# Designing a nanobody against a Streptomyces acyl carrier protein

The target, a Streptomyces acyl carrier protein: MNSAPLKAWIVQQFVPDITPAELDDDYDLIDSGLVDSLRLLRLIAWVCDANGIPPGEVQLTPDNFRSVNAIQAFVESAAAPHNSSKRDTK

The starting nanobody, numbered sequentially along its chain: QVQLVESGGGLVQAGGSLRLSCAASRRLVIFRAVAWFRQAPGKEREFVAKIRIANGKKTYGDSVKGRFTISRDNAEYLVYLQMDSLKPEDTAVYYCAARKNKSPEIVTDEKTYWGQGTQVTVSS

This is the structural model for those sequences.
Amino acid sequence: MNSAPLKAWIVQQFVPDITPAELDDDYDLIDSGLVDSLRLLRLIAWVCDANGIPPGEVQLTPDNFRSVNAIQAFVESAAAPHNSSKRDTK
Amino acid sequence: QVQLVESGGGLVQAGGSLRLSCAASRRLVIFRAVAWFRQAPGKEREFVAKIRIANGKKTYGDSVKGRFTISRDNAEYLVYLQMDSLKPEDTAVYYCAARKNKSPEIVTDEKTYWGQGTQVTVSS
Repeated sequence: MNSAPLKAWIVQQFVPDITPAELDDDYDLIDSGLVDSLRLLRLIAWVCDANGIPPGEVQLTPDNFRSVNAIQAFVESAAAPHNSSKRDTK
Repeated sequence: QVQLVESGGGLVQAGGSLRLSCAASRRLVIFRAVAWFRQAPGKEREFVAKIRIANGKKTYGDSVKGRFTISRDNAEYLVYLQMDSLKPEDTAVYYCAARKNKSPEIVTDEKTYWGQGTQVTVSS
């Protein structure tokens, strides 16, 4: 939902010498080398836990975690199927 | 509080190569883009090359396309300009420039950080 907690966590965990505002929302976390395979597992775990997303119910691909923007889109898609996507509630 | 320092300039014969470095005092991740410009005596500053930090997209001026290569190291503080097949008309002071994230593209204004410049001289 809000990218601020996500950016704060990424910065605190992986690059604590910058501010969250200094991380571009489309910065490629993976191709830049900031997030390697171990860091990716930690990022996935935190995102799913923080947003109440069961890991077995969604597709957990690296592309969904490539940037803050990608993670936001993933969370909005995964967290909303029975609540937010119900603009046309039965 | 961002500082940029260029190095690697010098005198080289036509057809030769040089590699310029731009050292930033902050991690590259904070920048939207880093670019190289050059200015020869009596001429306007000319765009040379740019790299967008978020995705590594590279853009070159027409006069250097195919001869110069910009690159970066996001785990470090360095942007490079590899200059091959140098010509006398490449003689100039080369400047590194950067803007922080959320800033638009590199432009000449008070929000752009500039290095001091490094001289490149290509003799015929």

All structures and binding outcomes here are computed predictions, not laboratory measurements.

## Step 1

What happens to the nanobody with leucine in place of Ile30, tyrosine in place of Arg32, isoleucine in place of Arg52 and proline in place of Lys100?

Prediction: It underperforms badly in silico, with no reliable binding pose. In the parent sequence, here the starting design, Arg32, Arg52 and Lys100 form salt bridges with the target's Asp24, Asp26 and Glu22, while Ile30 touches its Ile18 and Glu22. Removing positive charge opposite an acidic surface probably hurts.

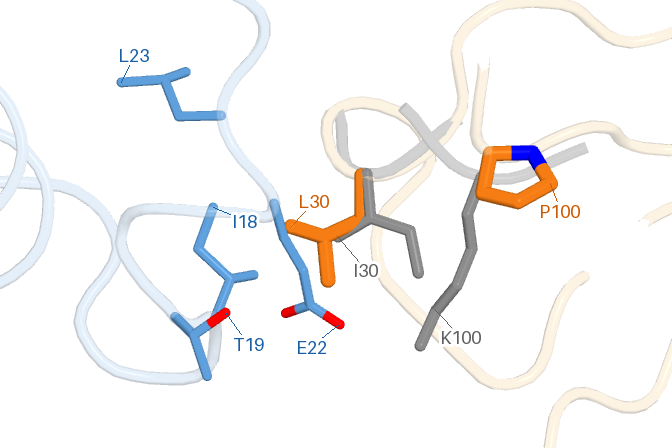
Leu30 and Pro100 overlaid on the parent pose near target Ile18 and Glu22, with old side chains gray, new ones orange and target residues blue. Here and below, any dashes link polar atoms that lie close in one sampled model; only those that persist from model to model count as bonds in the text.

## Step 2

How about asparagine in place of Arg52, valine in place of Ile53, leucine in place of Ala54 and tyrosine in place of Asn101?

Prediction: This is a far poorer predicted binder, with no dependable placement. Besides removing Arg52's charge, it alters Ile53, which rests against target Tyr27, and Ala54 and Asn101, which hydrogen-bond to the target backbone at Asp28 and Glu22. No single substitution can be blamed.

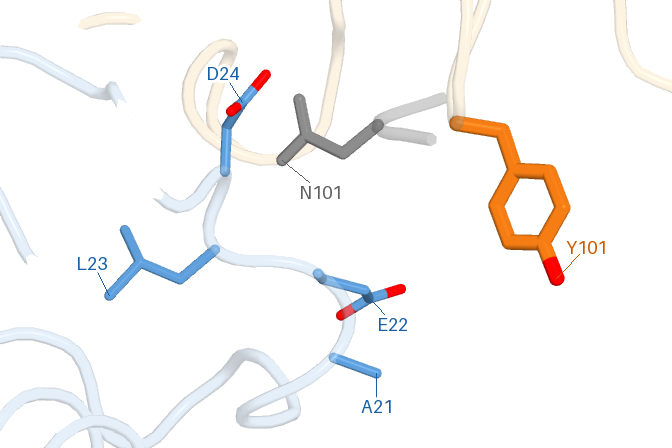
Tyr101 overlaid on the parent pose near target Glu22 and Asp24.

## Step 3

Can CDR1, the first binding loop, take lysine in place of Arg26 and tyrosine in place of Arg27?

Prediction: The pair is expected to hurt greatly, leaving no trustworthy pose. Arg26 pairs with target Glu22, while Arg27 lies against Val15 and forms a salt bridge with Asp17. Lysine keeps a charge with less reach; tyrosine has none.

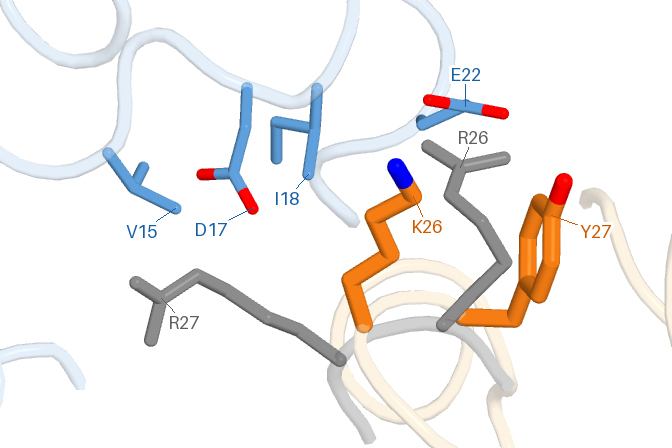
Lys26 and Tyr27 overlaid on the parent pose near target Asp17 and Glu22.

## Step 4

What about histidine in place of Arg27 alone?

Prediction: The variant falls far behind in silico and cannot be placed confidently. Shorter and mostly neutral, histidine probably cannot replace arginine's salt bridge with target Asp17.

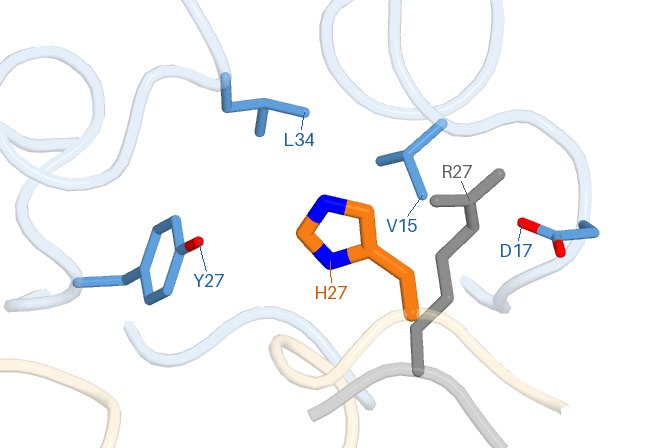
His27 near target Val15 and Asp17.

## Step 5

What does valine in place of Ile30 do in CDR1?

Prediction: It outperforms in silico and becomes the parent sequence. Valine touches target Ile18 and Glu22 just as isoleucine does. The contacts do not explain the gain, though one less carbon may ease the fit.

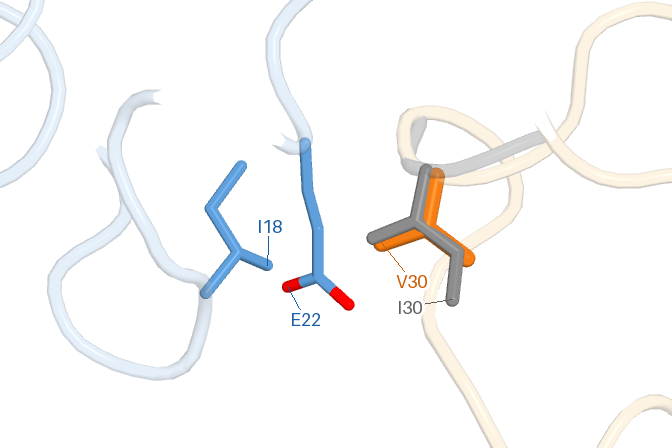
Val30 near target Ile18 and Glu22.

## Step 6

What follows from glutamine in place of Arg26, lysine in place of Arg27, glycine in place of Val29 and leucine in place of Ala54?

Prediction: A much poorer predicted binder results, without a credible pose. Glutamine cannot form Arg26's salt bridge, and glycine removes the side chain that meets target Ile18 and Tyr27. Leucine may also crowd target Asp26.

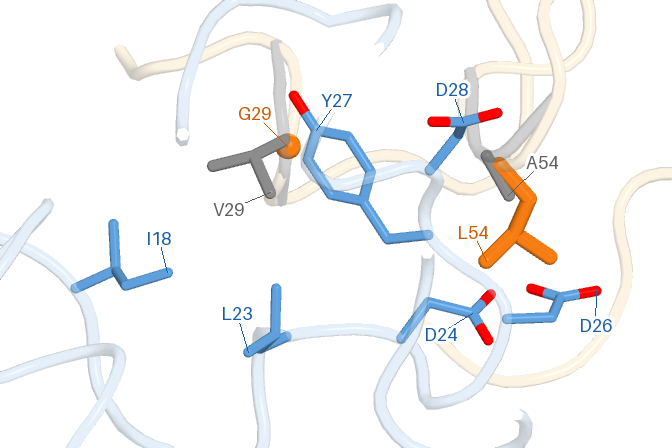
Leu54 and Gly29 overlaid on the parent pose near target Ile18, Asp26 and Tyr27.

## Step 7

How does the nanobody fare with lysine in place of Arg32, serine in place of Ala54, proline in place of Asn101 and phenylalanine in place of Glu105?

Prediction: It underperforms in silico. Lys32 keeps the salt bridge with target Asp24, and Ser54 keeps alanine's contacts with Asp26 and Asp28. CDR3 positions 101 and 105 have no steady contact in either this variant or the parent sequence, so the contacts leave the loss unexplained.

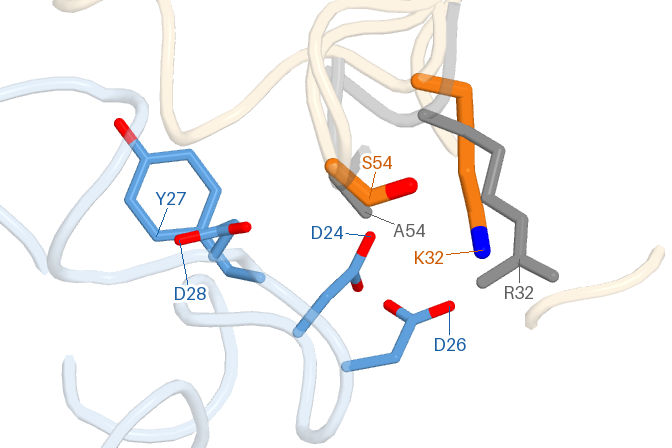
Ser54 and Lys32 near target Asp24, Asp26 and Asp28.

## Step 8

What about phenylalanine in place of Val29 with tyrosine in place of Arg52?

Prediction: These substitutions are expected to hurt severely, and no convincing pose emerges. Phenylalanine may be too bulky beside target Ile18 and Tyr27, and tyrosine cannot form Arg52's salt bridge with Asp26.

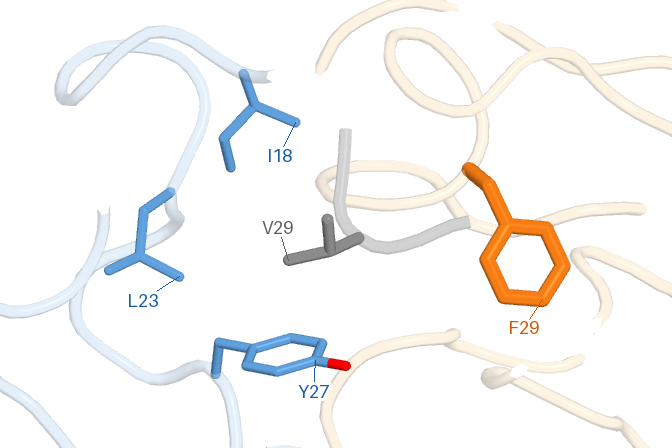
Phe29 overlaid on the parent pose near target Ile18 and Tyr27.

## Step 9

And leucine in place of Val29 with serine in place of Ala54?

Prediction: This is a better predicted binder, and both substitutions carry forward. Leucine keeps the hydrophobic contact with target Ile18 and Tyr27. In CDR2, Ser54 retains the backbone hydrogen bond with target Asp28 and adds a hydrogen bond to Asp26, which also gains a salt bridge from the nanobody's Arg32. Either substitution could be responsible.

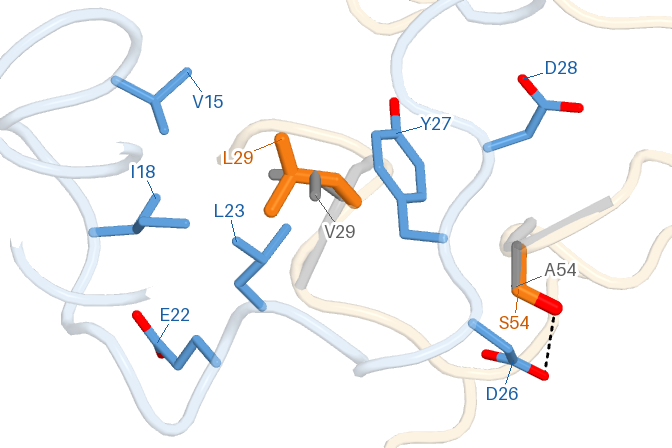
Leu29 and Ser54 near target Ile18, Asp26, Tyr27 and Asp28.

## Step 10

What does phenylalanine in place of Arg27 do?

Prediction: It underperforms by a wide margin in silico, with no reliable pose. A ring could cover target Val15 but offers Asp17 no charge, suggesting that hydrophobic contact alone is insufficient here.

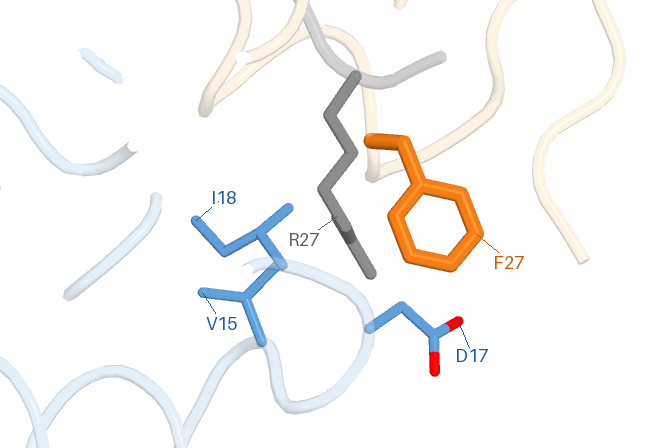
Phe27 near target Val15 and Asp17.

## Step 11

How about lysine in place of Phe31 and tyrosine in place of Ser54?

Prediction: The result is a far poorer predicted binder whose placement is uncertain. Phe31 only grazes target Asp24, but may support CDR1's shape. Tyrosine may be too large where the nanobody's backbone meets target Asp28.

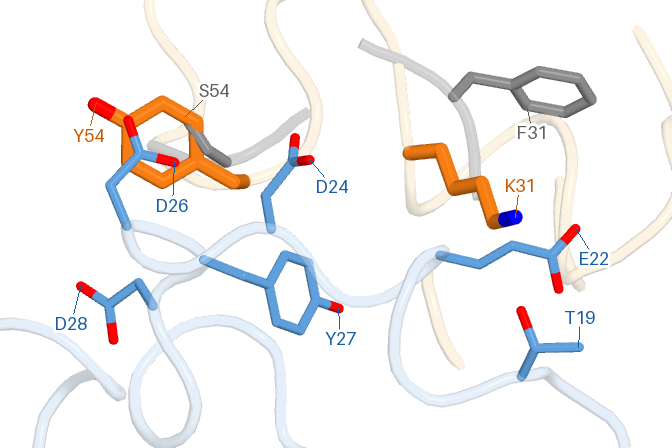
Tyr54 and Lys31 overlaid on the parent pose near target Asp24, Asp26 and Asp28.

## Step 12

What happens with lysine in place of Arg32, methionine in place of Val34, lysine in place of Arg52 and glutamate in place of Ile106?

Prediction: The set outperforms in silico and becomes the parent sequence. Yet Arg32's salt bridges with target Asp24 and Asp26 disappear, as does Arg52's with Asp26, and none of the new residues touches the target steadily. The contacts cannot explain the gain, but these bridges appear dispensable, at least with positive charge retained.

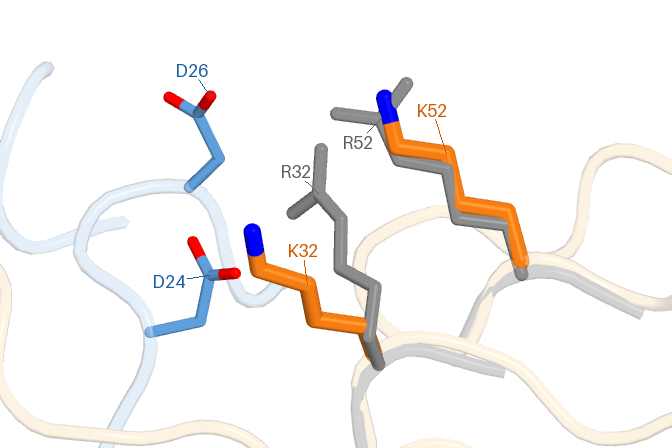
Lys32 and Lys52 with target Asp24 and Asp26.

## Step 13

What about serine in place of Arg27 with glutamate in place of Pro104?

Prediction: The combination is expected to hurt a great deal. Serine loses arginine's contacts with target Val15 and Asp17, although the nanobody's Leu29 now reaches Val15. Glu104, like proline, only brushes target Ala21, making position 27 the likelier cause.

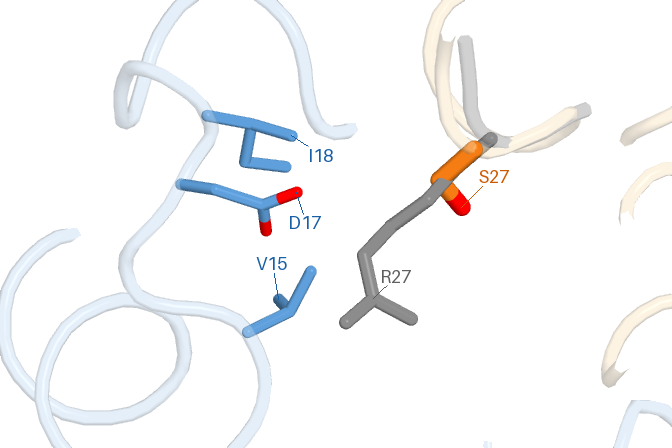
Ser27 with target Val15 and Asp17.

## Step 14

Can CDR3 take tyrosine in place of Lys100?

Prediction: This is a poorer predicted binder. The salt bridge with target Glu22 becomes a hydrogen bond, and the loss comes despite the nanobody's Lys32 gaining a salt bridge with Asp24. Glu22 seems to prefer a charged partner.

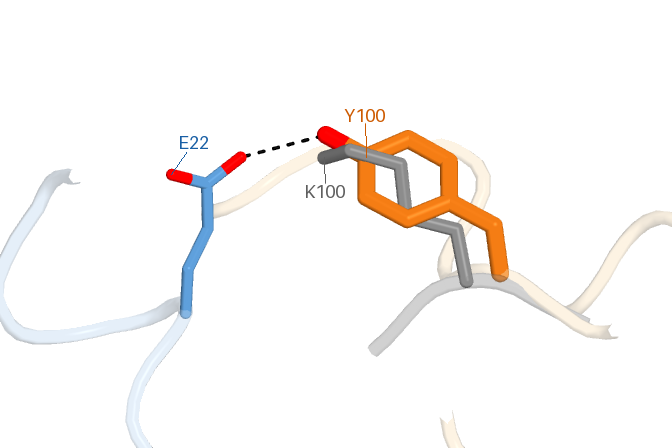
Tyr100 near target Glu22.

## Step 15

What does isoleucine in place of Leu29 do?

Prediction: It performs about equally in silico, so leucine stays. In the current parent sequence Leu29 contacts only target Tyr27, whereas isoleucine also reaches Ile18 and Leu23. Wider contact need not mean stronger predicted binding.

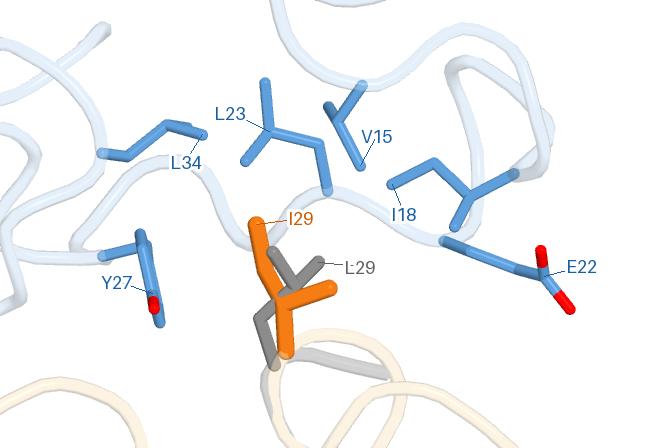
Ile29 near target Ile18, Leu23 and Tyr27.

## Step 16

What comes of proline in place of Arg27, proline in place of Ile53, threonine in place of Ser54 and glutamate in place of Pro104?

Prediction: The variant underperforms in silico. Pro27 touches target Asp17 and Ile18 but forms no salt bridge, Pro53 scarcely reaches Tyr27, and Glu104 only skims Ala21 and Glu22. New hydrogen bonds, from Thr54 to target Asp24 and from Arg26 and Tyr77 to target Asp17, apparently fail to compensate.

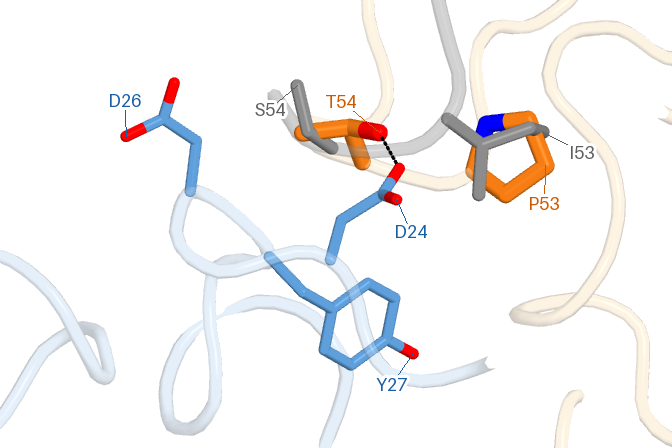
Thr54 and Pro53 near target Asp24, Asp26 and Tyr27.

## Step 17

How about serine in place of Arg26, phenylalanine in place of Leu29, alanine in place of Ser54 and arginine in place of Lys100?

Prediction: Together they are expected to hurt badly, and no dependable pose is found. Alanine already served at position 54 and arginine keeps position 100 positive. Suspicion therefore falls on Ser26, which cannot form a salt bridge with target Glu22, and on bulky Phe29 beside target Tyr27.

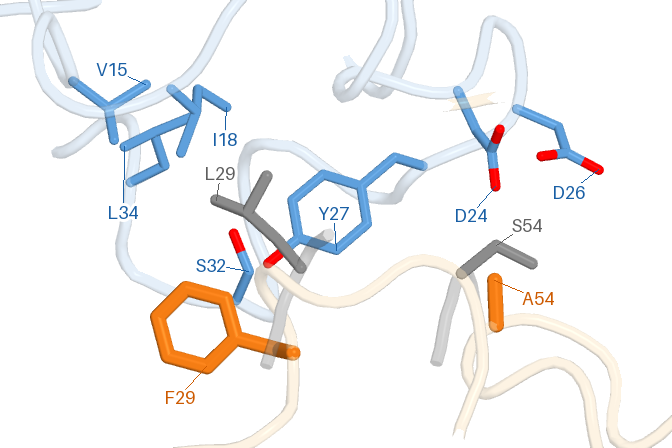
Phe29 and Ala54 overlaid on the parent pose near target Ile18, Asp26 and Tyr27.

## Step 18

What happens with lysine in place of Val30 and histidine in place of Asn101?

Prediction: This is a much poorer predicted binder. Lys30 keeps valine's contacts and adds a salt bridge with target Glu22, His101 presses closer to Asp24, and Ser54 regains its hydrogen bond to Asp26. However, Arg26 and Lys100 lose their bridges with Glu22, and Ile53 leaves Tyr27. The new lysine may displace Glu22's existing partners.

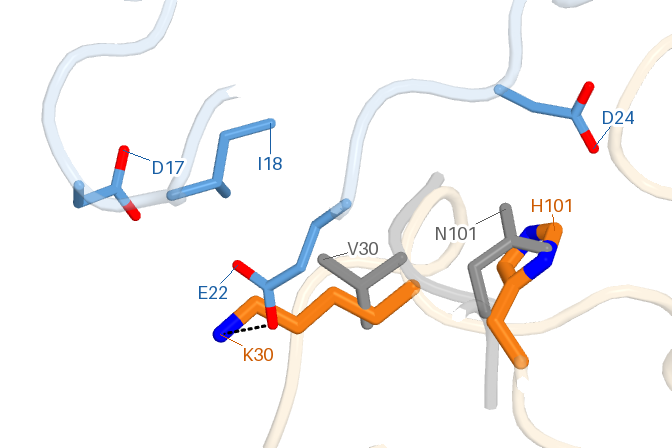
Lys30 and His101 near target Ile18, Glu22 and Asp24.

## What this target wants

The best design comes from step 12 and is a far better predicted binder than the start, with a confidently modelled interface. It carries Leu29, Val30, Lys32, Met34, Lys52, Ser54 and Glu106.

Its sequence: QVQLVESGGGLVQAGGSLRLSCAASRRLLVFKAMAWFRQAPGKEREFVAKIKISNGKKTYGDSVKGRFTISRDNAEYLVYLQMDSLKPEDTAVYYCAARKNKSPEEVTDEKTYWGQGTQVTVSS

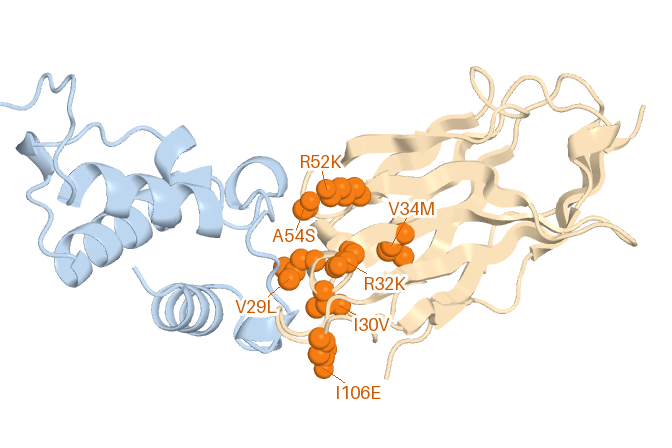
The final complex, with the target pale blue, the nanobody pale orange and side chains that differ from the start as orange spheres.

The predictions favor positive charge at particular nanobody positions: Arg27 against target Asp17 and Val15, and Arg26 and Lys100 against Glu22. Every variant replacing Arg27 does worse, including those that change nothing else. Positions 32 and 52 can hold lysine without steady contact.

They also favor modest aliphatic side chains: leucine or isoleucine at 29 and Ile53 against target Tyr27, and valine at 30 against Ile18 and Glu22. A small residue such as serine suits position 54, where the backbone hydrogen-bonds with target Asp28. Framework Asn74 adds a hydrogen bond to the backbone of target Ser32, though no step tests it.

The predictions argue against neutral replacements for Arg27 or Lys100 and, less certainly because these come only in combinations, against removing Arg26, aromatic rings at 29, bulk at 54 and extra charge at 30.